User: The target is a hemerythrin-like domain-containing protein from unclassified Nitrosomonadales: MDHKLYIVWKDSYCIGIPIIDEQHRCIVSIINSIHYFIEEHRELDVLNSIIDMMVQYTVIHFMTEEAMLKEAGYSHIEEHVLLHQHLIKQLKVVSHKAVQDCDVEPLMKLLKAWWLSHINHEDRKYVPFMT

The starting minibinder is: NEILNRLMSRVFGSLERAARNPRYREIAARQFQRFLARYRDSMSPELLRKRERKLRRLQRELRRWERRAQ

Computed backbone of the complex, before any changes:
Amino acid sequence: MDHKLYIVWKDSYCIGIPIIDEQHRCIVSIINSIHYFIEEHRELDVLNSIIDMMVQYTVIHFMTEEAMLKEAGYSHIEEHVLLHQHLIKQLKVVSHKAVQDCDVEPLMKLLKAWWLSHINHEDRKYVPFMT
Amino acid sequence: NEILNRLMSRVFGSLERAARNPRYREIAARQFQRFLARYRDSMSPELLRKRERKLRRLQRELRRWERRAQ
Repeated sequence: MDHKLYIVWKDSYCIGIPIIDEQHRCIVSIINSIHYFIEEHRELDVLNSIIDMMVQYTVIHFMTEEAMLKEAGYSHIEEHVLLHQHLIKQLKVVSHKAVQDCDVEPLMKLLKAWWLSHINHEDRKYVPFMT
Repeated sequence: NEILNRLMSRVFGSLERAARNPRYREIAARQFQRFLARYRDSMSPELLRKRERKLRRLQRELRRWERRAQ
């Protein structure tokens, strides 16, 4: 295993919906890039751009997922959307503070804990509606 | 920066693939445009032009699809 990866992708993270699985992989890749960039002590302005990309891509992913859930008639879509909205609020605050403080550790912990829990628990609930 | 360029390529590629599905084409095209506008200063002029051409193609495909649905 590459010891430089913050999140090691596991096949068990795939939920079987290609567009969602691809976007989840992309999210993990961006998270790992933040982690790598910190360990390599790279330029702060590039790091800030990568953090911004994490926030913007999360919004894109949630919009894609929510549209799919609406089309499929997912019965708990309102609860799922609230989870997304809550993360977006947290992510904007924590990412802004990470940039201000030059300390991404709180951001990295939020991203790992939230995304692994969401992918492995909440996103699995809608899979029966998508087939 | 090489890392940022690689991540952008992955994001734009993902949005292009999503746009192949008619169900998600409108959302993907709008997000492609939004991402392109936000990061235009972070990419080379050549990459910017290539991605602008792809966006125009997606928008034309979306317009044709909307006309058929009417």

Expert: Every structure and outcome here is inferred from computer predictions, with nothing measured.

User: Binder Y24, in a loop, rests on target I19 and M68. Y39, in helix 2, packs against target M53 and hydrogen-bonds to its backbone and to D52. Does Y24H+Y39L reduce affinity?

Expert: Yes, predicted affinity falls sharply, and the starting design remains the incumbent. The variant has no reliable modelled placement, so its contacts are unknown. Both substitutions shrink a side chain that covers a target methionine, and either could be responsible.

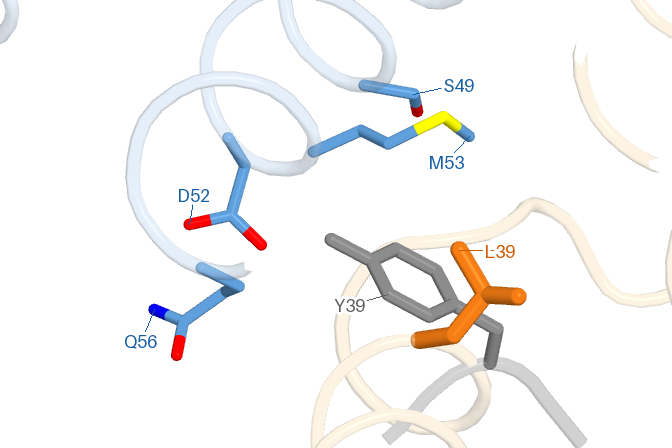
Y39L beside target D52, M53 and Q56, with the old side chain gray, the new one orange and target residues blue. Here and below, any dashes link polar atoms that lie close in one sampled model; the text follows the consensus of the predictions, so the two can differ.

User: Binder F35, also in helix 2, lies against target M53 and I60, and Y39 meets target D52 and M53. Any binding penalty from F35Y+Y39M?

Expert: Yes, a large predicted penalty, so the incumbent stays. Again the binder cannot be placed with confidence. Both variants so far remove the ring at 39, which suggests it matters, though a new hydroxyl at 35 could also suit the nonpolar patch poorly.

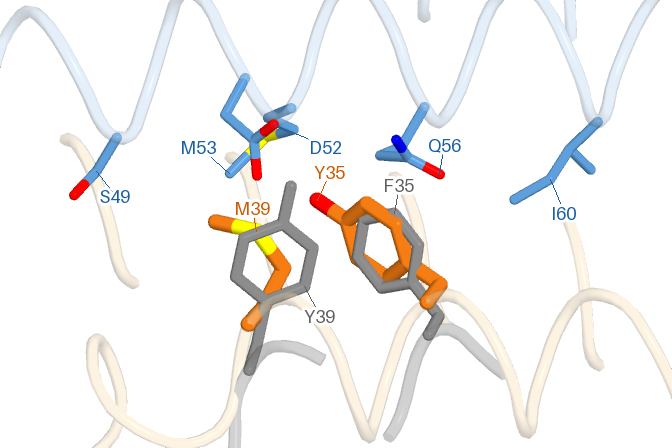
F35Y+Y39M near target D52, M53 and I60.

User: Binder N1 touches target V46, A18 in helix 1 touches target I19, and I27 in helix 2 only grazes target M63, T64 and A67. If N1S+A18M+I27L were built, would it beat the incumbent?

Expert: Most likely, yes. It is predicted to bind better and becomes the incumbent. S1 keeps target V46, M18 reaches T64, and L27 settles on M63, while binder Y24 adds target A67. Closer nonpolar packing around the loop may explain the gain, but no single substitution can be credited.

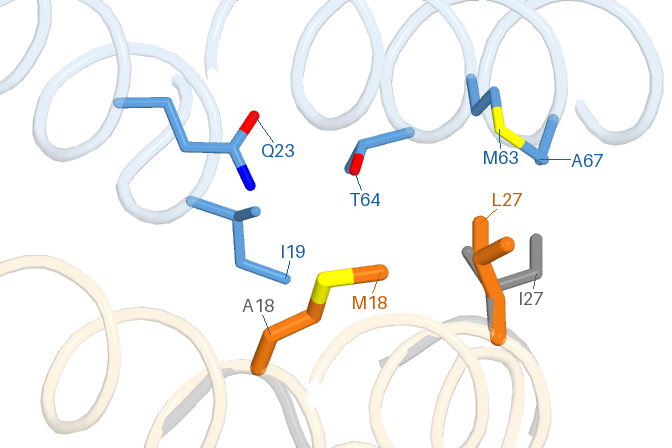
A18M+I27L near target I19, M63 and T64.

User: Binder R6 has no lasting contact, R23 in the loop forms a salt bridge with target E71, and R34 hydrogen-bonds to target Q56. What happens to binding with R6G+R23Y+R34Q?

Expert: Predicted binding stays about level, and the incumbent is kept. Y23 only brushes target E71, and neither G6 nor Q34 holds a contact. The lost polar links appear dispensable, although new contacts elsewhere, including a hydrogen bond from binder Q31 to the backbone of target I60, may compensate.

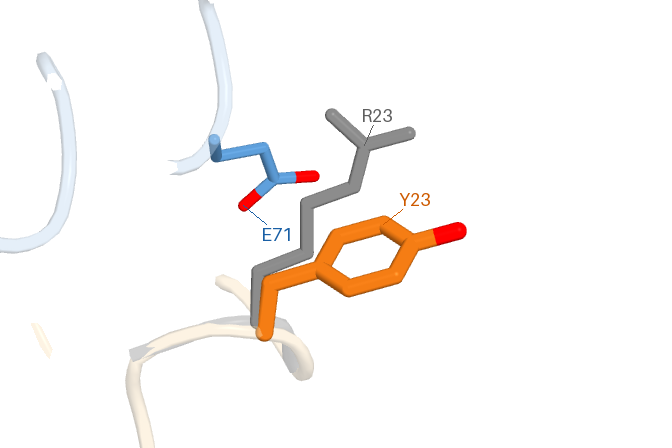
R23Y beside target E71.

User: In helix 1, binder L7 sits against target I30, S33 and I50, and S14 hydrogen-bonds to target Y57. Binder L27 touches target M63. Does L7I+S14Y+L27M lower affinity?

Expert: Yes, modelled affinity drops, so none is kept. I7 retains its partners and adds target M53. Y14 lies across target E22, C26 and Y57 without the hydrogen bond, and M27 makes only glancing contact. Position 14 may favor a small hydroxyl-bearing residue, or the looser fit at 27 may be the cost.

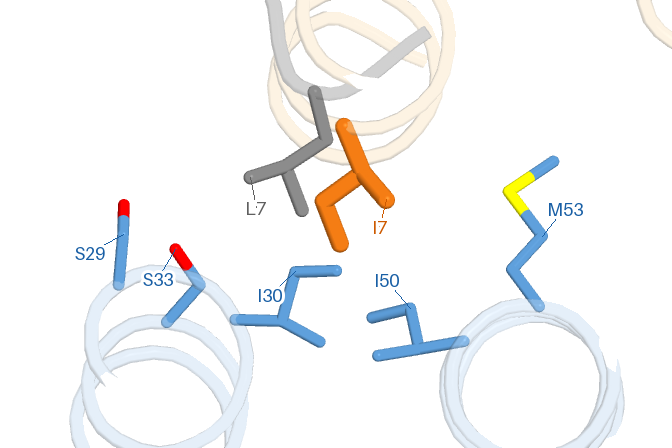
L7I among target I30, S33, I50 and M53.

User: Take the same binder L7 and S14, along with F35 on target M53. Is there a penalty for L7F+S14Y+F35I?

Expert: Yes, the prediction is a heavy one, and the incumbent stands. F7 keeps the leucine's partners, Y14 hydrogen-bonds to target Q23 instead of Y57, and I35 touches target Q56 and I60 but leaves M53. Binder L4 loses that methionine too. Tyrosine at 14 is again suspect, and removing a ring from target M53 may add to the damage.

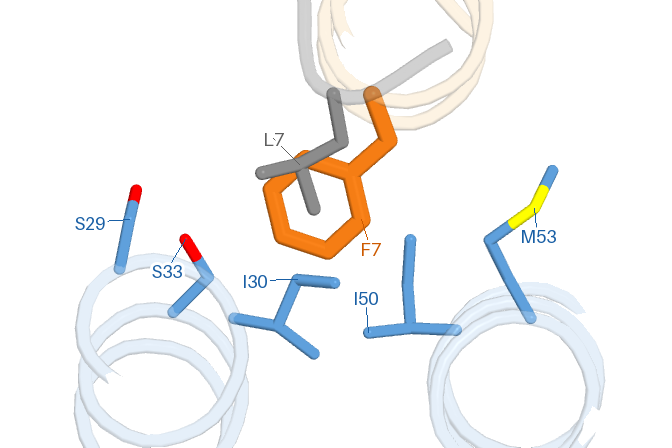
L7F among target I30, S33 and I50.

User: Binder V11, in the middle of helix 1, touches target Y57. R23 pairs with target E71, and R38 in helix 2 pairs with target D52 while leaning on Q56. Would V11P+R23Y+R38Y outdo the incumbent if made?

Expert: Probably not; it is predicted to fall far short and is set aside. No dependable bound arrangement emerges. Proline lacks the backbone NH that a helix needs, making V11P a natural suspect, and R38Y removes a salt bridge. R23Y was tolerated in an earlier variant.

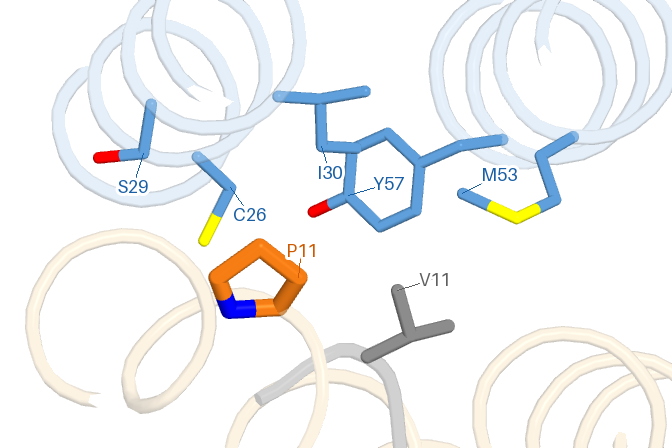
V11P near target I30, M53 and Y57.

User: Binder R10, in helix 1, lies along target C26 and S29, next to V11 on target Y57. How does binding respond to R10Y+V11I?

Expert: It is expected to improve, and this variant takes over as incumbent. Y10 packs against target S29 and I30 and hydrogen-bonds to S33. I11 keeps target Y57 and adds I30 and M53. Isoleucine's extra carbon and tyrosine's flat ring plausibly fill this largely nonpolar stretch better, though their shares cannot be separated.

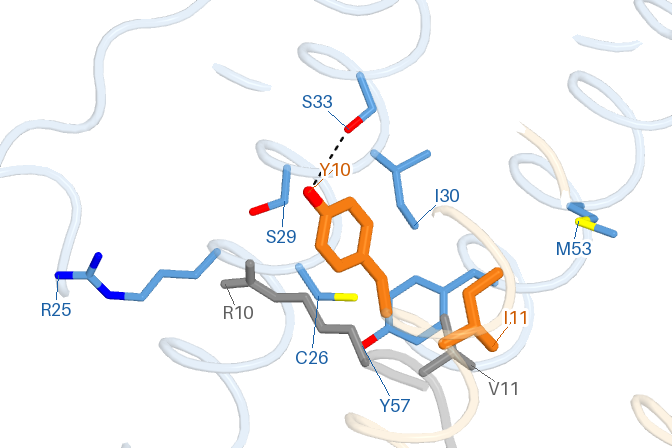
R10Y+V11I among target S29, I30, S33, M53 and Y57.

User: Binder S14 now touches target C26 and hydrogen-bonds to Y57, and Y24 rests on target I19 and T64. Binder Y39 both packs against and hydrogen-bonds to target D52 and M53. Does S14T+Y24L+Y39F weaken binding?

Expert: No, predicted affinity rises, and all three join the incumbent. T14 preserves the hydrogen bond to target Y57 and touches E22 and C26. L24 covers target I19 and M68, and F39 lies on target D52, M53 and Q56. Binder Y10 loses its bond to target S33 and moves from I30 to C26. Since F39 has no hydroxyl, the ring seems to be the important part of that position.

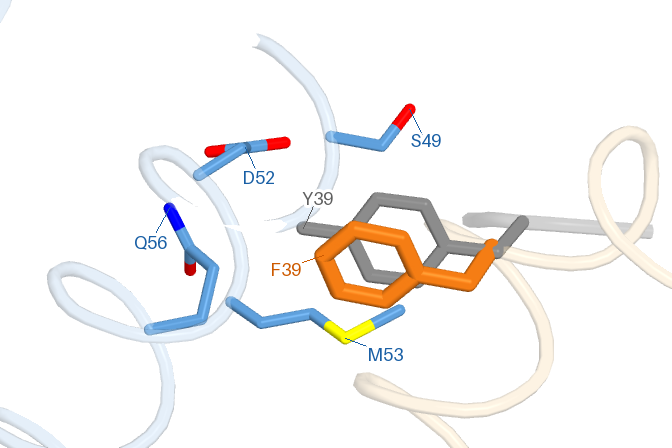
Y39F beside target D52, M53 and Q56.

User: In helix 2, binder R30 has no regular partner, and Q31 touches target I60 and M63. Any cost to R30E+Q31S?

Expert: None is predicted, and no bonus either, so the incumbent is unchanged. E30 also stays free of the target, which probably explains why reversing the charge matters little. S31 keeps target I60 and loses M63, apparently a minor contact.

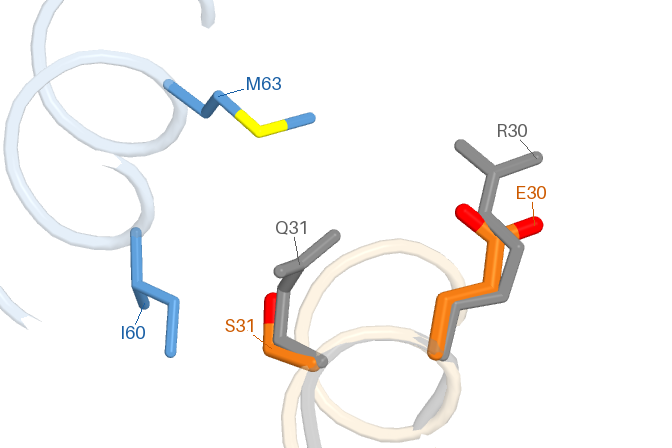
R30E+Q31S near target I60 and M63.

User: Binder M8 touches target M53, R34 now just skims target Q56, and R38 packs on target D52 and Q56, with a salt bridge to D52. If built, would M8A+R34G+R38K beat the incumbent?

Expert: Probably not; its modelled binding is weaker, and it is dropped. A8 still reaches target M53, G34 has no stable contact, and K38 only grazes target Q56. Lysine keeps the charge but not the salt bridge, perhaps for lack of arginine's reach and broad tip. Glycine may also loosen helix 2.

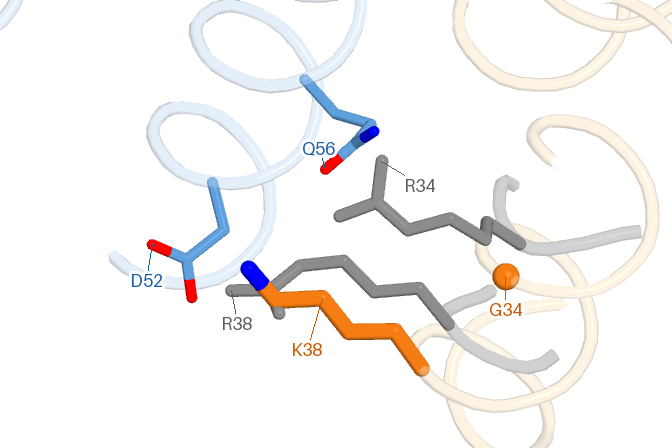
R34G+R38K near target D52 and Q56.

User: Early in helix 1, binder I3 meets target S33, F37 and I50, and L4 meets target V46, S49 and M53. What does I3E+L4I do to binding?

Expert: Predicted binding holds steady, and the incumbent remains. E3 loses target I50 but keeps F37 and hydrogen-bonds to S33, while I4 trades target S49 for I50. Binder R6 gains hydrogen bonds to target S29 and S33. These polar links may offset the lost nonpolar packing.

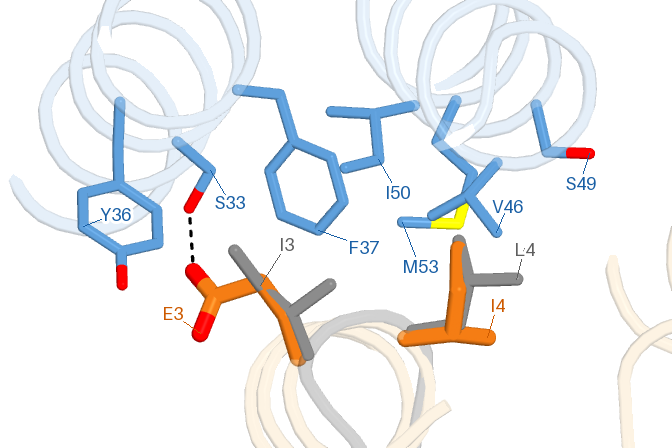
I3E+L4I near target S33, F37, V46, I50 and M53.

User: Binder L4 and M8 share target M53, and Q31 touches target I60 and M63. Does L4I+M8A+Q31S reduce affinity?

Expert: No, computed affinity is about the same, so there is no new incumbent. I4 keeps all the leucine's partners, A8 scarcely reaches target M53, and S31 retains only I60. A long side chain at 8 seems unnecessary, which points toward R34G or R38K as the cause of the earlier drop with M8A.

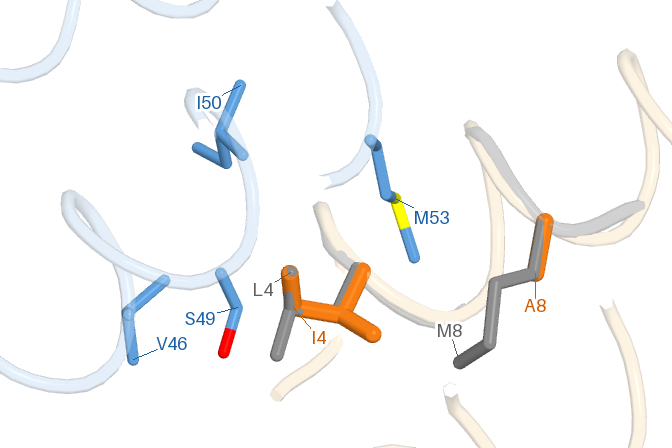
L4I+M8A near target V46, S49 and M53.

User: Binder L4 lies on target V46, S49 and M53, M18 on target T64, and L24 on target I19 and M68. Any penalty from L4Y+M18A+L24M?

Expert: The prediction shows neither penalty nor bonus, and the incumbent holds. Y4 keeps those partners and adds target I50. A18 only brushes target I19, while M24 covers T64 and M68. Position 4 evidently has room for a ring, and M24 may make up for the contact lost at 18.

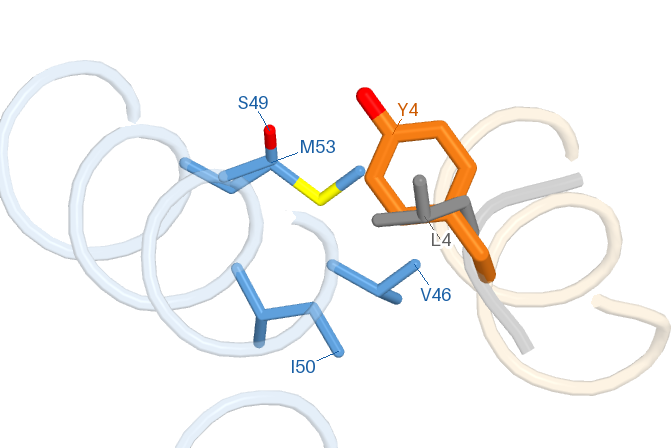
L4Y among target V46, S49, I50 and M53.

User: Binder L7 is surrounded by target I30, S33, I50 and M53, and Y10 covers target C26 and S29. Would a binder built with L7M+Y10S surpass the incumbent?

Expert: Probably not; it is expected to bind more weakly and is not kept. M7 shifts to target I50, M53 and M54, leaving I30 and S33, and S10 hardly reaches target C26. Binder I11 and T14 also lose contacts along that target helix. Leucine's branch and tyrosine's bulk may together keep helix 1 seated there.

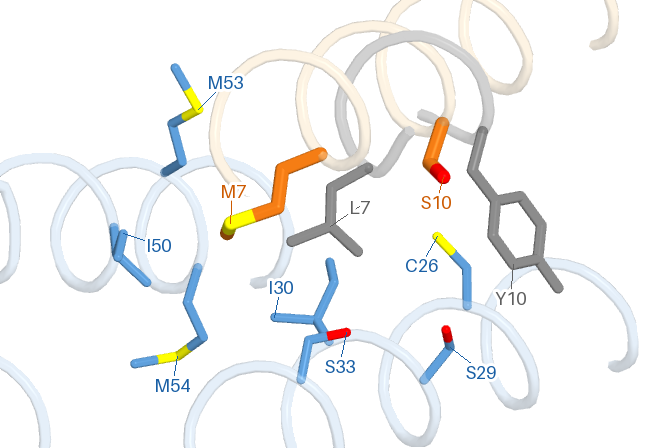
L7M+Y10S near target C26, I30, I50, M53 and M54.

User: Binder M18 touches target T64, R38 pairs with target D52, and F39 covers target D52, M53 and Q56. What becomes of binding with M18S+R38N+F39H?

Expert: It deteriorates greatly in the prediction, so the incumbent stays. S18 hydrogen-bonds to target Q23, N38 only skims target Q56, and H39 touches target M53 and hydrogen-bonds to Q56. Neither 38 nor 39 now holds target D52. The new hydrogen bonds seem a poor exchange for a salt bridge and a larger, nonpolar ring.

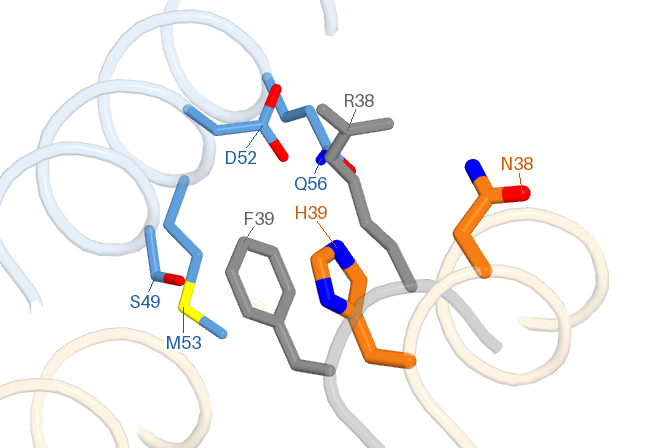
R38N+F39H near target D52, M53 and Q56.

User: Binder L4 and F39 both touch target M53, and Y10 lies on target C26 and S29. Does L4I+Y10Q+F39M lower affinity?

Expert: Yes, predicted affinity falls steeply, and the variant is discarded. I4 keeps only target M53, Q10 hydrogen-bonds to target S29, and M39 has no persistent contact. L4I was tolerated before, so the lost rings are likelier causes. Methionine at 39 is nonpolar but apparently cannot stand in for a flat ring.

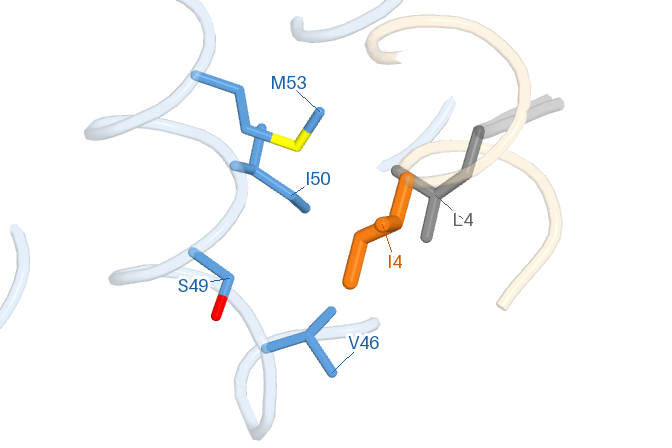
L4I near target V46, S49, I50 and M53.

User: In helix 2, binder L27 rests on target M63, and Q31 on target I60 and M63. Is there a binding cost to L27H+Q31P?

Expert: Yes, a severe one is predicted, leaving the incumbent in place. The model offers no trustworthy placement. Serine was tolerated at 31, so proline probably does harm by disturbing the helix. A polar histidine facing target M63 could contribute as well.

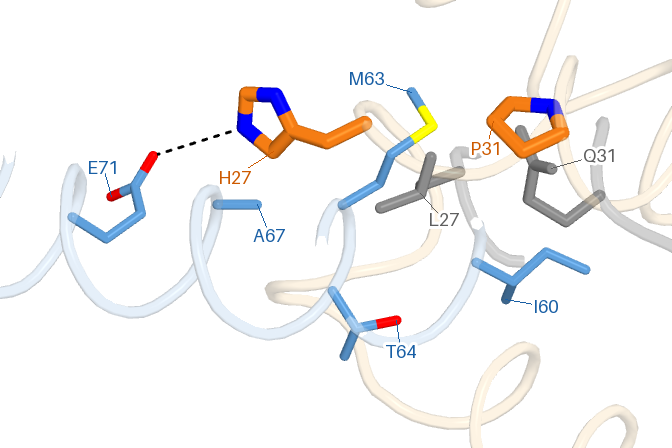
L27H+Q31P near target I60 and M63.

User: Binder E2 makes no consistent contact, and L4 touches target V46, S49 and M53. If E2A+L4I were made, would it beat the incumbent?

Expert: Probably not; they are predicted to be about even, and the incumbent is retained. A2 stays clear of the target, and I4 keeps target V46 and M53. The two similar nonpolar side chains seem interchangeable at 4.

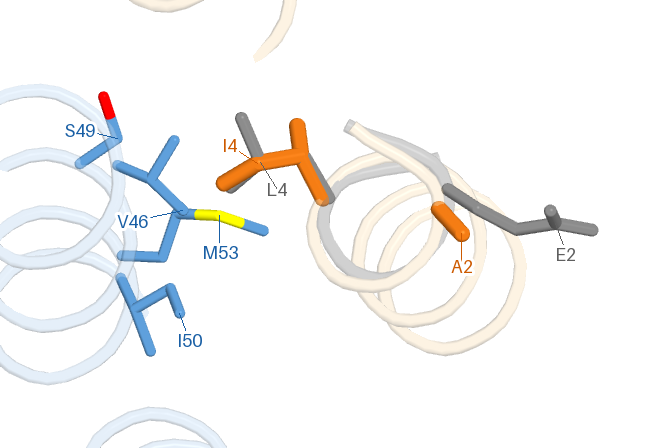
E2A+L4I near target V46, S49 and M53.

User: Which design is best overall, and what does this target want from a binder?

Expert: The best carries N1S+R10Y+V11I+S14T+A18M+Y24L+I27L+Y39F. It has a confidently modelled interface and is predicted to bind far better than the start: SEILNRLMSYIFGTLERMARNPRLRELAARQFQRFLARFRDSMSPELLRKRERKLRRLQRELRRWERRAQ

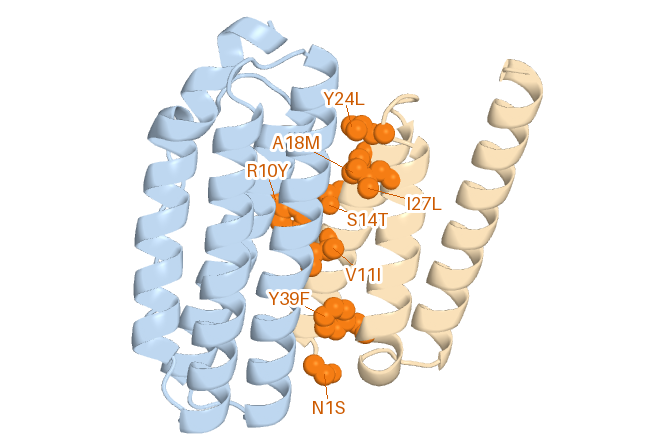
The whole final complex, with the target pale blue, the binder pale orange and side chains that differ from the start as orange spheres.

The predictions favor broad nonpolar packing with a few well-placed polar links, though substitutions came in groups and individual roles remain inferences. In binder helix 1, they favor leucine at 7 and isoleucine at 11 against target I30 and M53, tyrosine at 10 over target C26 and S29, and a small hydroxyl-bearing residue at 14 to hydrogen-bond with target Y57. Around the loop, nonpolar side chains at binder 24 and 27 suit target I19, M68 and M63. In helix 2, they favor phenylalanines at 35 and 39 over target M53 and Q56, with arginine at 38 pairing with target D52.

Binder positions 2, 3, 4, 8 and 30 tolerate the replacements tried, and 31 accepts serine. The predictions argue against proline within either helix, tyrosine at 14, smaller polar residues at 10, replacing the arginine at 38, and giving up the six-membered ring at 39.